Tuning a nanobody against a NUMOD4 domain-containing protein

The target is a NUMOD4 domain-containing protein from Cytophagales, with this sequence: MAKKVSFMHLVDRVWDIQGFPNYFFGHDKQLYRFDSRGQVKINKRVVIGTTQGYVLKRKFYSLSQLRPLLRRSSSCEQPIIDHPADS

The binder is a nanobody (VHH), which starts as: QVQLVESGGGMVQPGGSLRLSCAASGFTFRNYTMSWVRRAPGKGPEWVSVISARRGVTSYADSVEGRFTISRDNAKNTLYLQMNSLKPEDTALYYCARDEGETPFDNHYYWGQGTQVTVSS

In silico complex, binder last:
Amino acid sequence: MAKKVSFMHLVDRVWDIQGFPNYFFGHDKQLYRFDSRGQVKINKRVVIGTTQGYVLKRKFYSLSQLRPLLRRSSSCEQPIIDHPADS
Amino acid sequence: QVQLVESGGGMVQPGGSLRLSCAASGFTFRNYTMSWVRRAPGKGPEWVSVISARRGVTSYADSVEGRFTISRDNAKNTLYLQMNSLKPEDTALYYCARDEGETPFDNHYYWGQGTQVTVSS
Repeated sequence: MAKKVSFMHLVDRVWDIQGFPNYFFGHDKQLYRFDSRGQVKINKRVVIGTTQGYVLKRKFYSLSQLRPLLRRSSSCEQPIIDHPADS
Repeated sequence: QVQLVESGGGMVQPGGSLRLSCAASGFTFRNYTMSWVRRAPGKGPEWVSVISARRGVTSYADSVEGRFTISRDNAKNTLYLQMNSLKPEDTALYYCARDEGETPFDNHYYWGQGTQVTVSS
């Protein structure tokens, strides 16, 4: 009997991207997106030639293009399994 | 003044365990994402683990996942790294680091003096 649900690896939402509400950067500085089921998926960095960036909504954006769109998230978003002890 | 003071390092045989501590002062500890970074002899810095502010969400480098556990005690302003099943390749100077970056593209950290971990075969 295995009732173990595979833990979703939780990501704390730290930066939002203006114009891309389903994408965010986590506490680990990686890009994530919500899929159609609301699950968080990693969105890996892409390198084209010497240019680093990400594919958002099927289009490539360089780090320079994304930088002015970054905003600190006003809240920590789910999914979160454990909270640090508030003492 | 911001201070990060690491402790708990030492010499240990392969397969052994150590628990590192980092005492933080001079800032509101619970509001900062905190990391462990290590530097092996003759090598550049290697990220080990990170724990988010407030919610305490953790992440690990592939090389240590399953063996190391990062944690924090916000009431004591202390960051911890429990290191189990230690290997010779874990030998390094371990730093407690506060993330200073303004974007996820920045690797700016404030860090302490480090604590030496030596795993001798």

The starting site combines a hydrophobic patch (target Trp15, Phe25, Leu63, Leu66 and Leu70) with polar neighbours. The binder's CDR3 loop covers the patch and reaches target Lys29 and Arg67, while CDR2 meets target Asp12, His27 and Asp28. Numbering runs sequentially along each chain, without an antibody scheme.

All structures, and all judgments of whether binding rises or falls, are computed rather than measured. Each trial is compared with the parent sequence, meaning the best design so far.

Q: Do A53R and P104Y compromise binding relative to the parent sequence?

A: Yes, predicted binding suffers greatly. Binder Ala53 in CDR2 has no lasting contact, but Pro104 in CDR3 nestles against target Trp15, Phe25, Lys29 and Leu70. Tyrosine may be too bulky there, although the variant cannot be placed reliably and either substitution could be responsible.

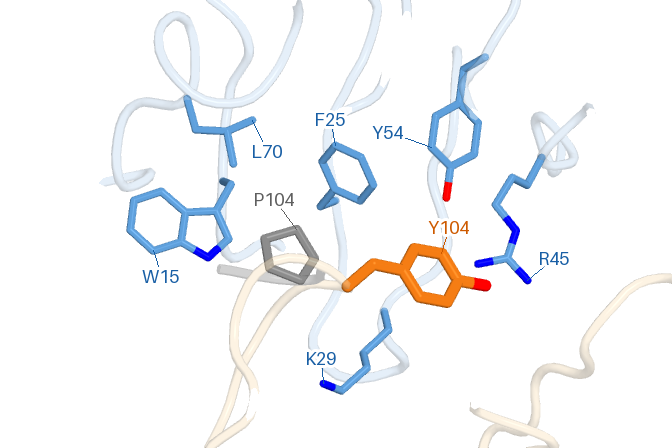
P104Y near target Trp15, Phe25, Lys29 and Leu70, with the old side chain gray, the new one orange and target residues blue. Throughout, dashed lines are the polar contacts of just the one model drawn; only those that persist from model to model count as bonds in the text.

Q: How does binding shift, if at all, with R55N and T103V?

A: It is predicted to shift downward. In CDR2, Asn55 adds a hydrogen bond to target Asp12 and contact with Gln78. In CDR3, Val103 still touches target Leu70 but, lacking threonine's hydroxyl, loses the hydrogen bond to Arg67. The binder moves, and the losses may outweigh the gains.

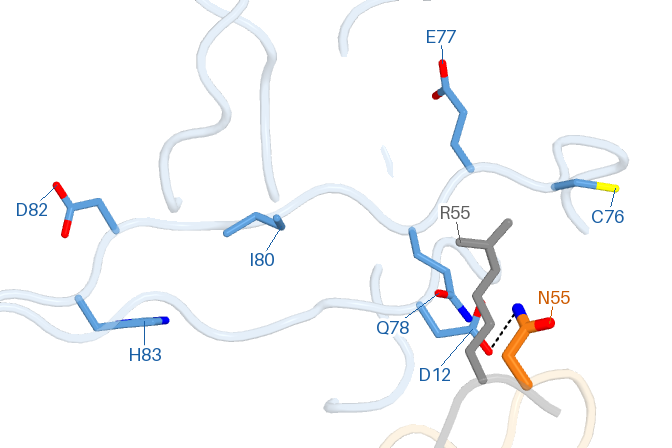
R55N beside target Asp12 and Gln78.

Q: Should the variant with T33L and H108R be considered a downgrade?

A: No, it is a predicted upgrade, and both substitutions carry forward. In CDR1, Thr33 only grazes target His27, whereas the longer, nonpolar leucine rests against both His27 and Trp15. Binder Arg55 also gains a hydrogen bond to the target's Gln78 backbone. CDR3 position 108 has no stable contact before or after, so better packing is a plausible, unproven explanation.

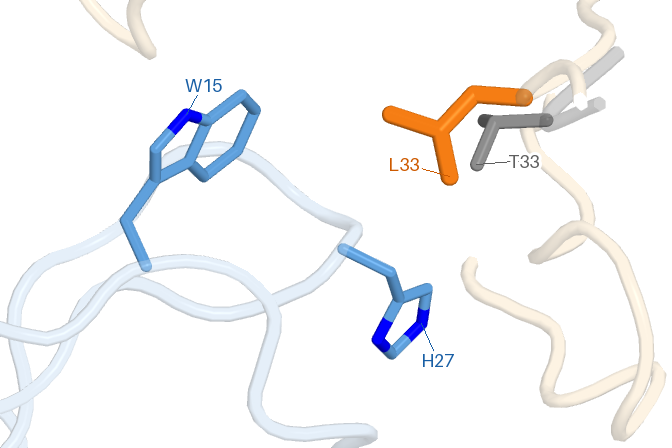
T33L beside target Trp15 and His27.

Q: Do R55N and P104W make this binder stickier?

A: No, it is modelled as far less sticky. In the parent sequence, Arg55 forms a salt bridge with target Asp12 and hydrogen bonds to the Ser75 and Gln78 backbones. Asparagine removes that charge, while tryptophan may overfill the space around binder Pro104. No dependable structure emerges to check either idea.

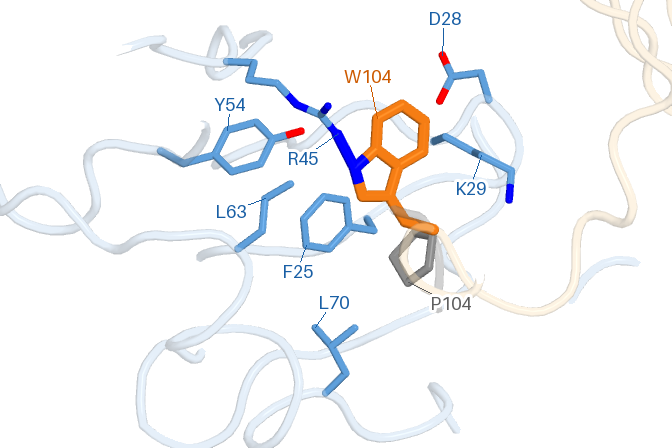
P104W among target Phe25, Lys29, Leu63 and Leu70.

Q: What is the expected affinity change for R55M with P104L?

A: A large decrease is expected. Methionine cannot replace the binder's salt bridge to target Asp12, and leucine, though hydrophobic, lacks the ring with which proline restrains CDR3. Greasiness alone may not suffice at binder position 104, but the variant's placement is uncertain.

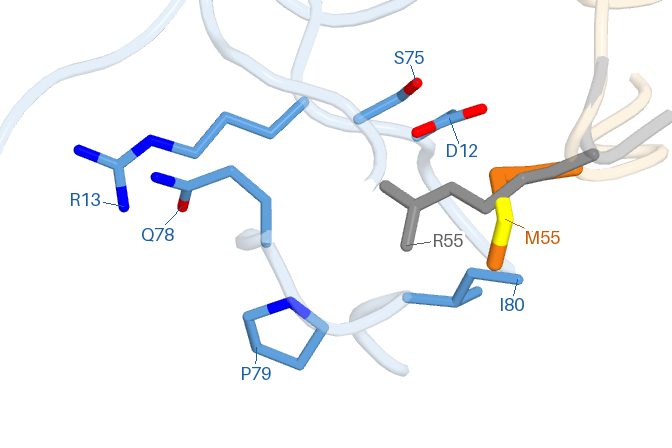
R55M near target Asp12, Ser75, Gln78 and Ile80, with the variant laid onto the earlier pose.

Q: Do L33Y and R55G compromise binding?

A: Yes, severely, according to the prediction. Binder Tyr33 hydrogen-bonds to target Asp12 but gives up leucine's contact with Trp15, and Gly55 retains none of arginine's interactions. The binder repositions, and its Ser52 lets go of target Asp12 and His27, suggesting a loosened CDR2.

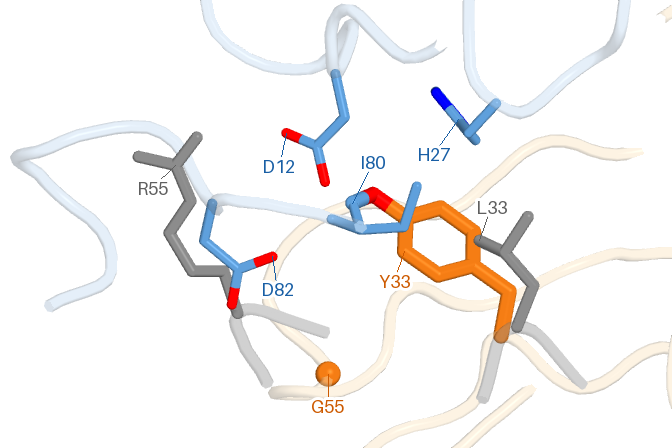
R55G and L33Y near target Asp12 and His27, with the old binder laid onto the new pose.

Q: Can you tell how binding shifts with G101A and D106E?

A: It shifts upward in the prediction, and both CDR3 substitutions are kept. Where glycine only brushes target Arg72, Ala101 makes a backbone hydrogen bond. Glu106 preserves the backbone bond to target Lys29 but loses aspartate's salt bridge with Arg67. As the binder resettles, its Asn107 bonds to target Lys29 and its Arg55 releases target Gln78. Alanine, being less flexible than glycine, may help steady the loop.

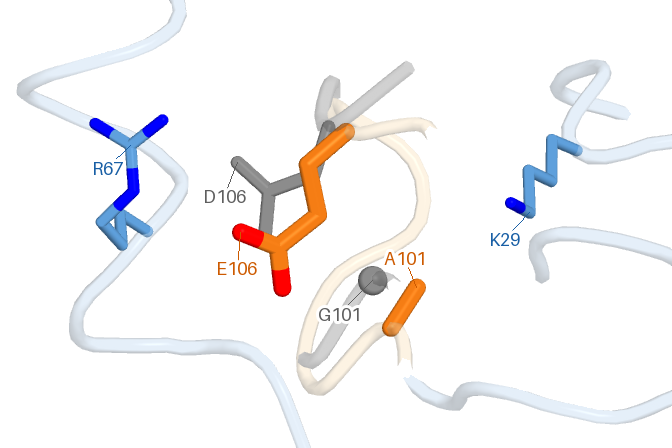
G101A and D106E with target Lys29 and Arg67.

Q: Is F29V with E102R a downgrade from the parent sequence?

A: No, it is a computed upgrade and becomes the parent sequence. CDR1 position 29 stays off the interface. In CDR3, Arg102 keeps the backbone bond to target Trp15 and adds a salt bridge with Asp82, a hydrogen bond to the Ile81 backbone and packing against His83. Binder Tyr32 also gains contact with target Gln78 and Ile81, and binder Leu33 a backbone bond to Gln78. A positive side chain plausibly suits this acidic tail of the target better than glutamate.

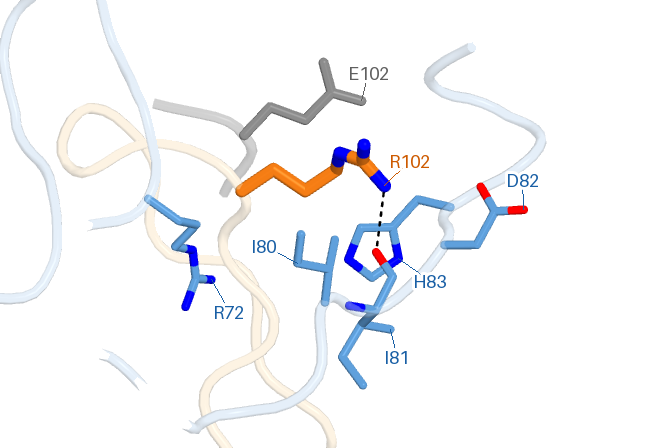
E102R beside target Ile81, Asp82 and His83.

Q: Do P104Y and E106P make the nanobody stickier?

A: No, much less sticky by prediction. Tyrosine again replaces the snugly packed binder Pro104. Binder Glu106 bonds to target Lys29 through its backbone, which proline would constrain and deprive of its amide hydrogen. Either could disrupt CDR3, though no trustworthy bound arrangement is found.

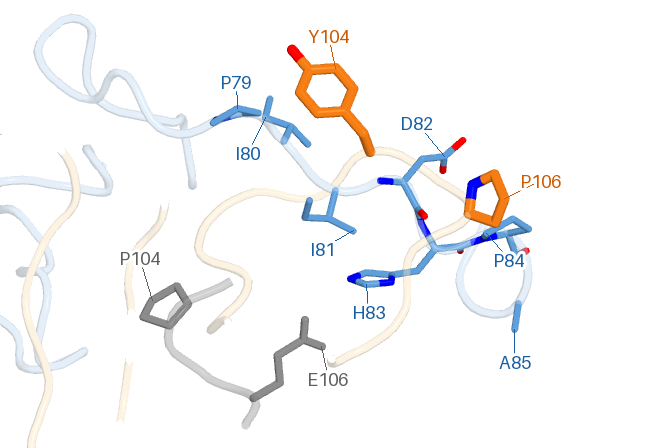
P104Y and E106P with target Pro79 through Ala85, the variant laid onto the earlier pose.

Q: What affinity change is expected from S59R and R102K?

A: A predicted decrease. In CDR2, Arg59 trades serine's hydrogen bond to target His27 for a salt bridge with Asp28. Binder Lys102 keeps only the backbone bond to target Trp15, losing Ile81, Asp82 and His83, and CDR1 loses tail contacts too. Arginine's broad hydrogen-bonding tip may matter beyond its charge at position 102.

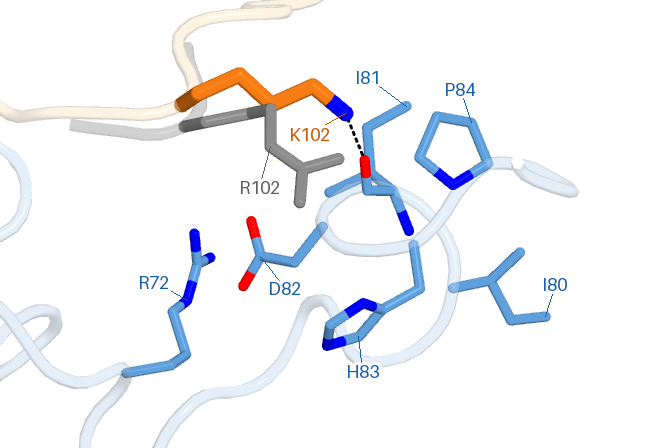
R102K beside target Ile81, Asp82 and His83.

Q: Do R54N and R98G compromise binding?

A: Yes, computed binding falls sharply. In CDR2, Asn54 exchanges arginine's salt bridge with target Glu77 for a backbone bond to Asp12 and contact with Ser75. In CDR3, Gly98 loses a glancing contact with target Ile81. The binder shifts, and its Tyr32 leaves the tail. Removing two positive charges near an acidic segment may be the cause.

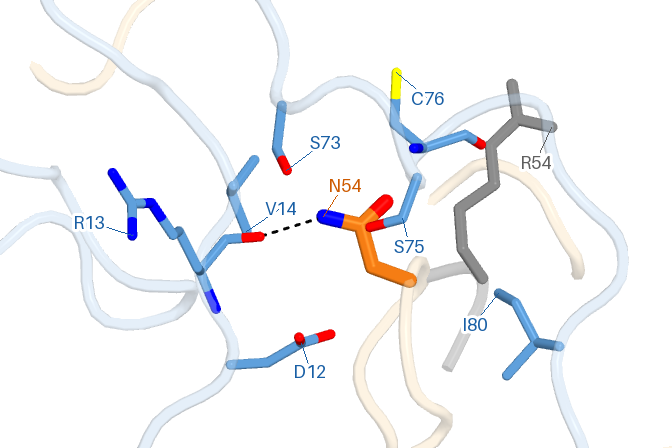
R54N near target Asp12 and Ser75, with the old binder laid onto the new pose.

Q: Which way, if any, does binding move with Y32L and E106I?

A: Downward, in the model. Binder Tyr32 lies against target Gln78, Pro79 and Ile81, whereas leucine finds no lasting partner. Binder Ile106 retains the backbone bond to target Lys29, but the pose changes and binder Leu33 and Glu100 lose tail contacts. The broad aromatic ring may help hold the tail.

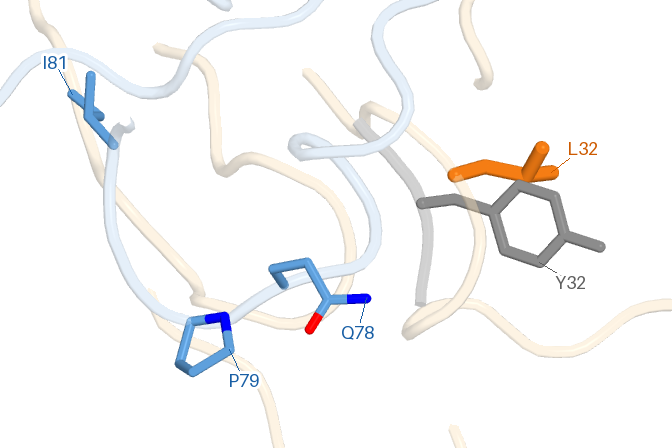
Y32L beside target Gln78, Pro79 and Ile81.

Q: Should we count S59V with Y109V as a downgrade?

A: Yes, a large predicted downgrade. Binder Val59 touches target Asp28 but has no hydroxyl to bond with His27. In CDR3, Val109 loses tyrosine's faint contact with target Lys29. Several tail contacts also vanish, and new bonds from binder Val57 to target His27 and binder Glu65 to target His9 apparently cannot compensate.

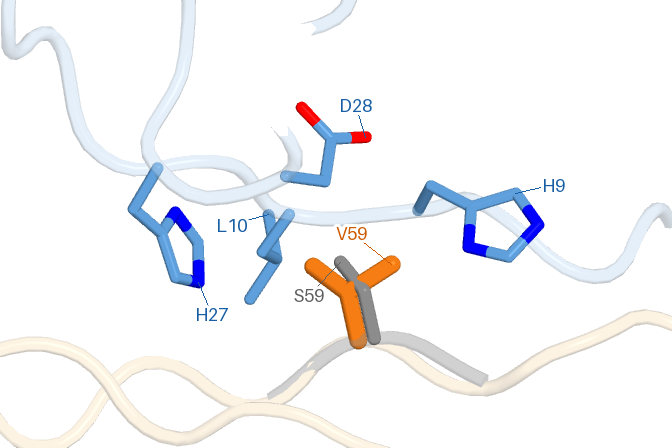
S59V near target His27 and Asp28.

Q: Is the binder stickier with L33Y and V57L?

A: No, it is predicted to be less sticky. Binder Tyr33 keeps leucine's contacts and adds target Val14 and a hydrogen bond to Asp12. In CDR2, Leu57 reaches target His9 but leaves His27. Binder Ser59 and Asn107 lose their hydrogen bonds, so the larger side chains may unsettle the surrounding fit.

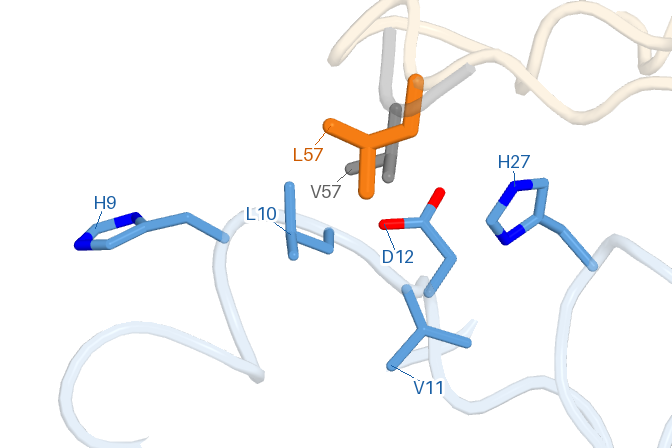
V57L among target His9, Leu10, Val11, Asp12 and His27.

Q: What is the expected affinity change for V57P with D99P?

A: A steep decrease is expected. Binder Val57 lies along target Leu10, Val11, Asp12 and His27, while Asp99 in CDR3 forms a salt bridge with target Lys29 and a backbone bond to Gln78. The prolines remove that charge and may distort both loops, but the modelled complex is too uncertain to tell.

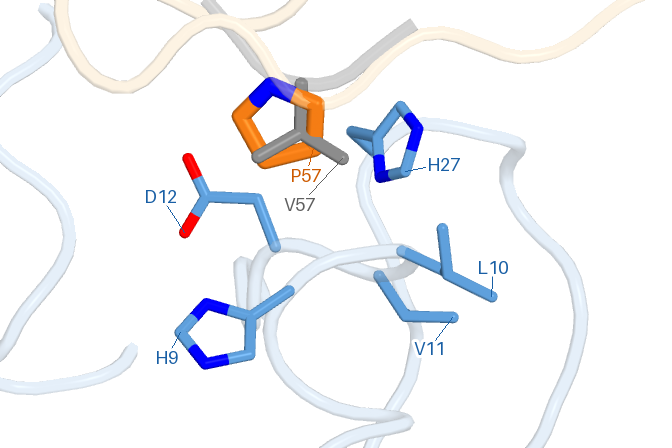
V57P near target Leu10, Val11, Asp12 and His27, with the variant laid onto the earlier pose.

Q: Do S59T and F105I compromise binding?

A: Yes, the predicted loss is large. In CDR3, Phe105 spans target Phe25, Leu63, Leu66, Arg67 and Leu70. The smaller isoleucine misses Phe25 and Leu66, probably underfilling the patch. Binder Thr59, despite its hydroxyl, trades the bond to target His27 for contact with Asp28. The binder also shifts, shedding CDR1 contacts with the tail.

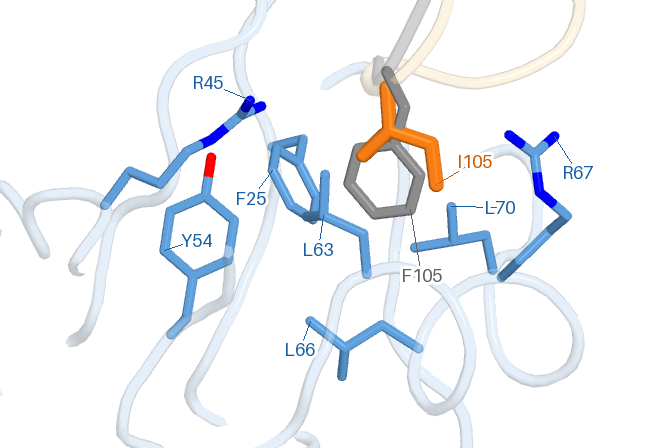
F105I among target Phe25, Leu63, Leu66, Arg67 and Leu70.

Q: How does binding shift with R55K and S59D?

A: It shifts far downward in the calculation. Binder Lys55 preserves the salt bridge with target Asp12. Binder Asp59, however, loses the bond to target His27 and sits close to the similarly negative Asp28. Repulsion is a likely contributor, along with lost contacts between CDR1 and the tail.

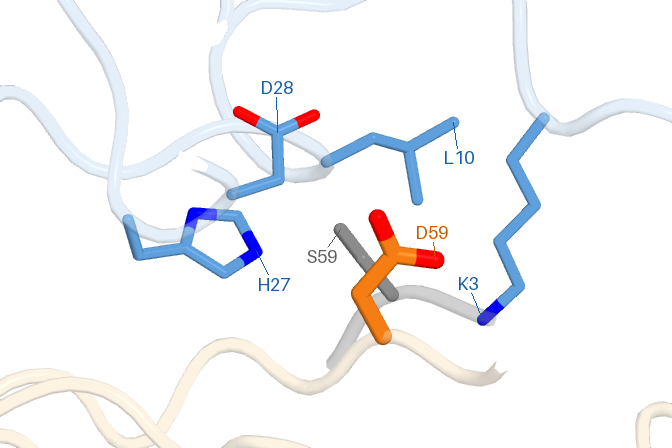
S59D beside target His27 and Asp28.

Q: Would A53N with F105D be a downgrade?

A: Yes, a major one, as modelled. Binder Asn53 touches target Cys76, where alanine only skims Asp12 and Gln78. Of phenylalanine's target partners, binder Asp105 keeps just Leu63, and binder Leu33 and Ser59 lose hydrogen bonds. A short, charged side chain probably suits the hydrophobic patch poorly.

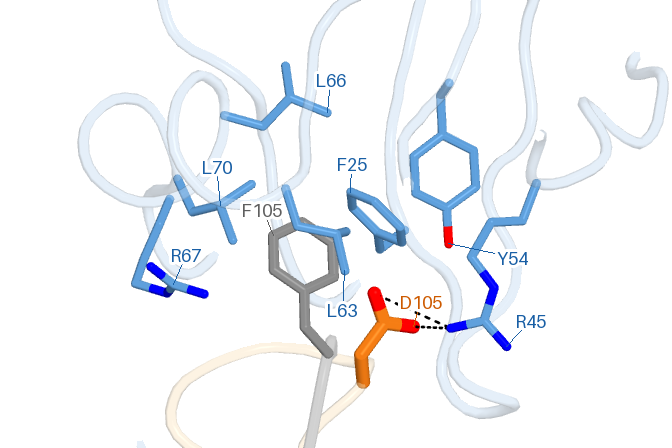
F105D among target Phe25, Leu63, Leu66 and Leu70.

The best design carries F29V, T33L, G101A, E102R, D106E and H108R. It is predicted to bind far better than the starting design, with a confidently modelled interface. Its sequence is: QVQLVESGGGMVQPGGSLRLSCAASGFTVRNYLMSWVRRAPGKGPEWVSVISARRGVTSYADSVEGRFTISRDNAKNTLYLQMNSLKPEDTALYYCARDEARTPFENRYYWGQGTQVTVSS

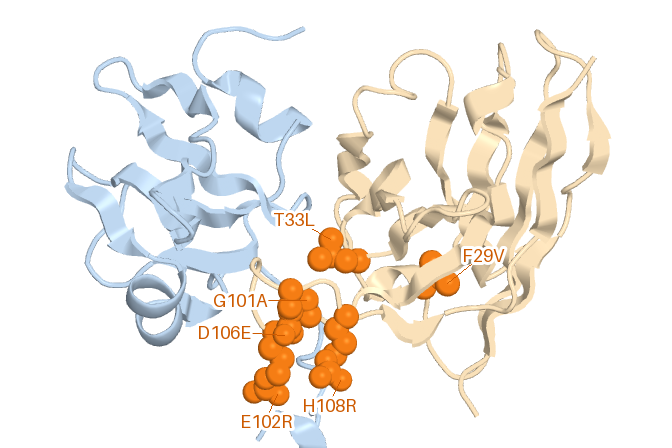
The final complex, with the target pale blue, the binder pale orange and side chains that differ from the start as orange spheres.

Because substitutions come in pairs, lessons about single positions remain inferences. The predictions favor a CDR3 anchor of compact Pro104 and aromatic Phe105 on the target's hydrophobic patch, with binder Asp99, Asn107 and the backbone at 106 holding target Lys29. In CDR2, they favor Ser52 and Arg55 against target Asp12, and modestly sized Val57 and Ser59 beside target His27. For the target's acidic tail, they favor packing from binder Tyr32 and Leu33, plus binder Arg54, Arg102 and Arg108, which in the final model pair with target Glu77, Asp82 and Asp86 respectively.

The predictions argue against enlarging binder position 104, shrinking or charging 105, adding prolines to the contact loops, stripping away the arginines that face acidic residues, and replacing Ser59, particularly with a negative charge next to target Asp28.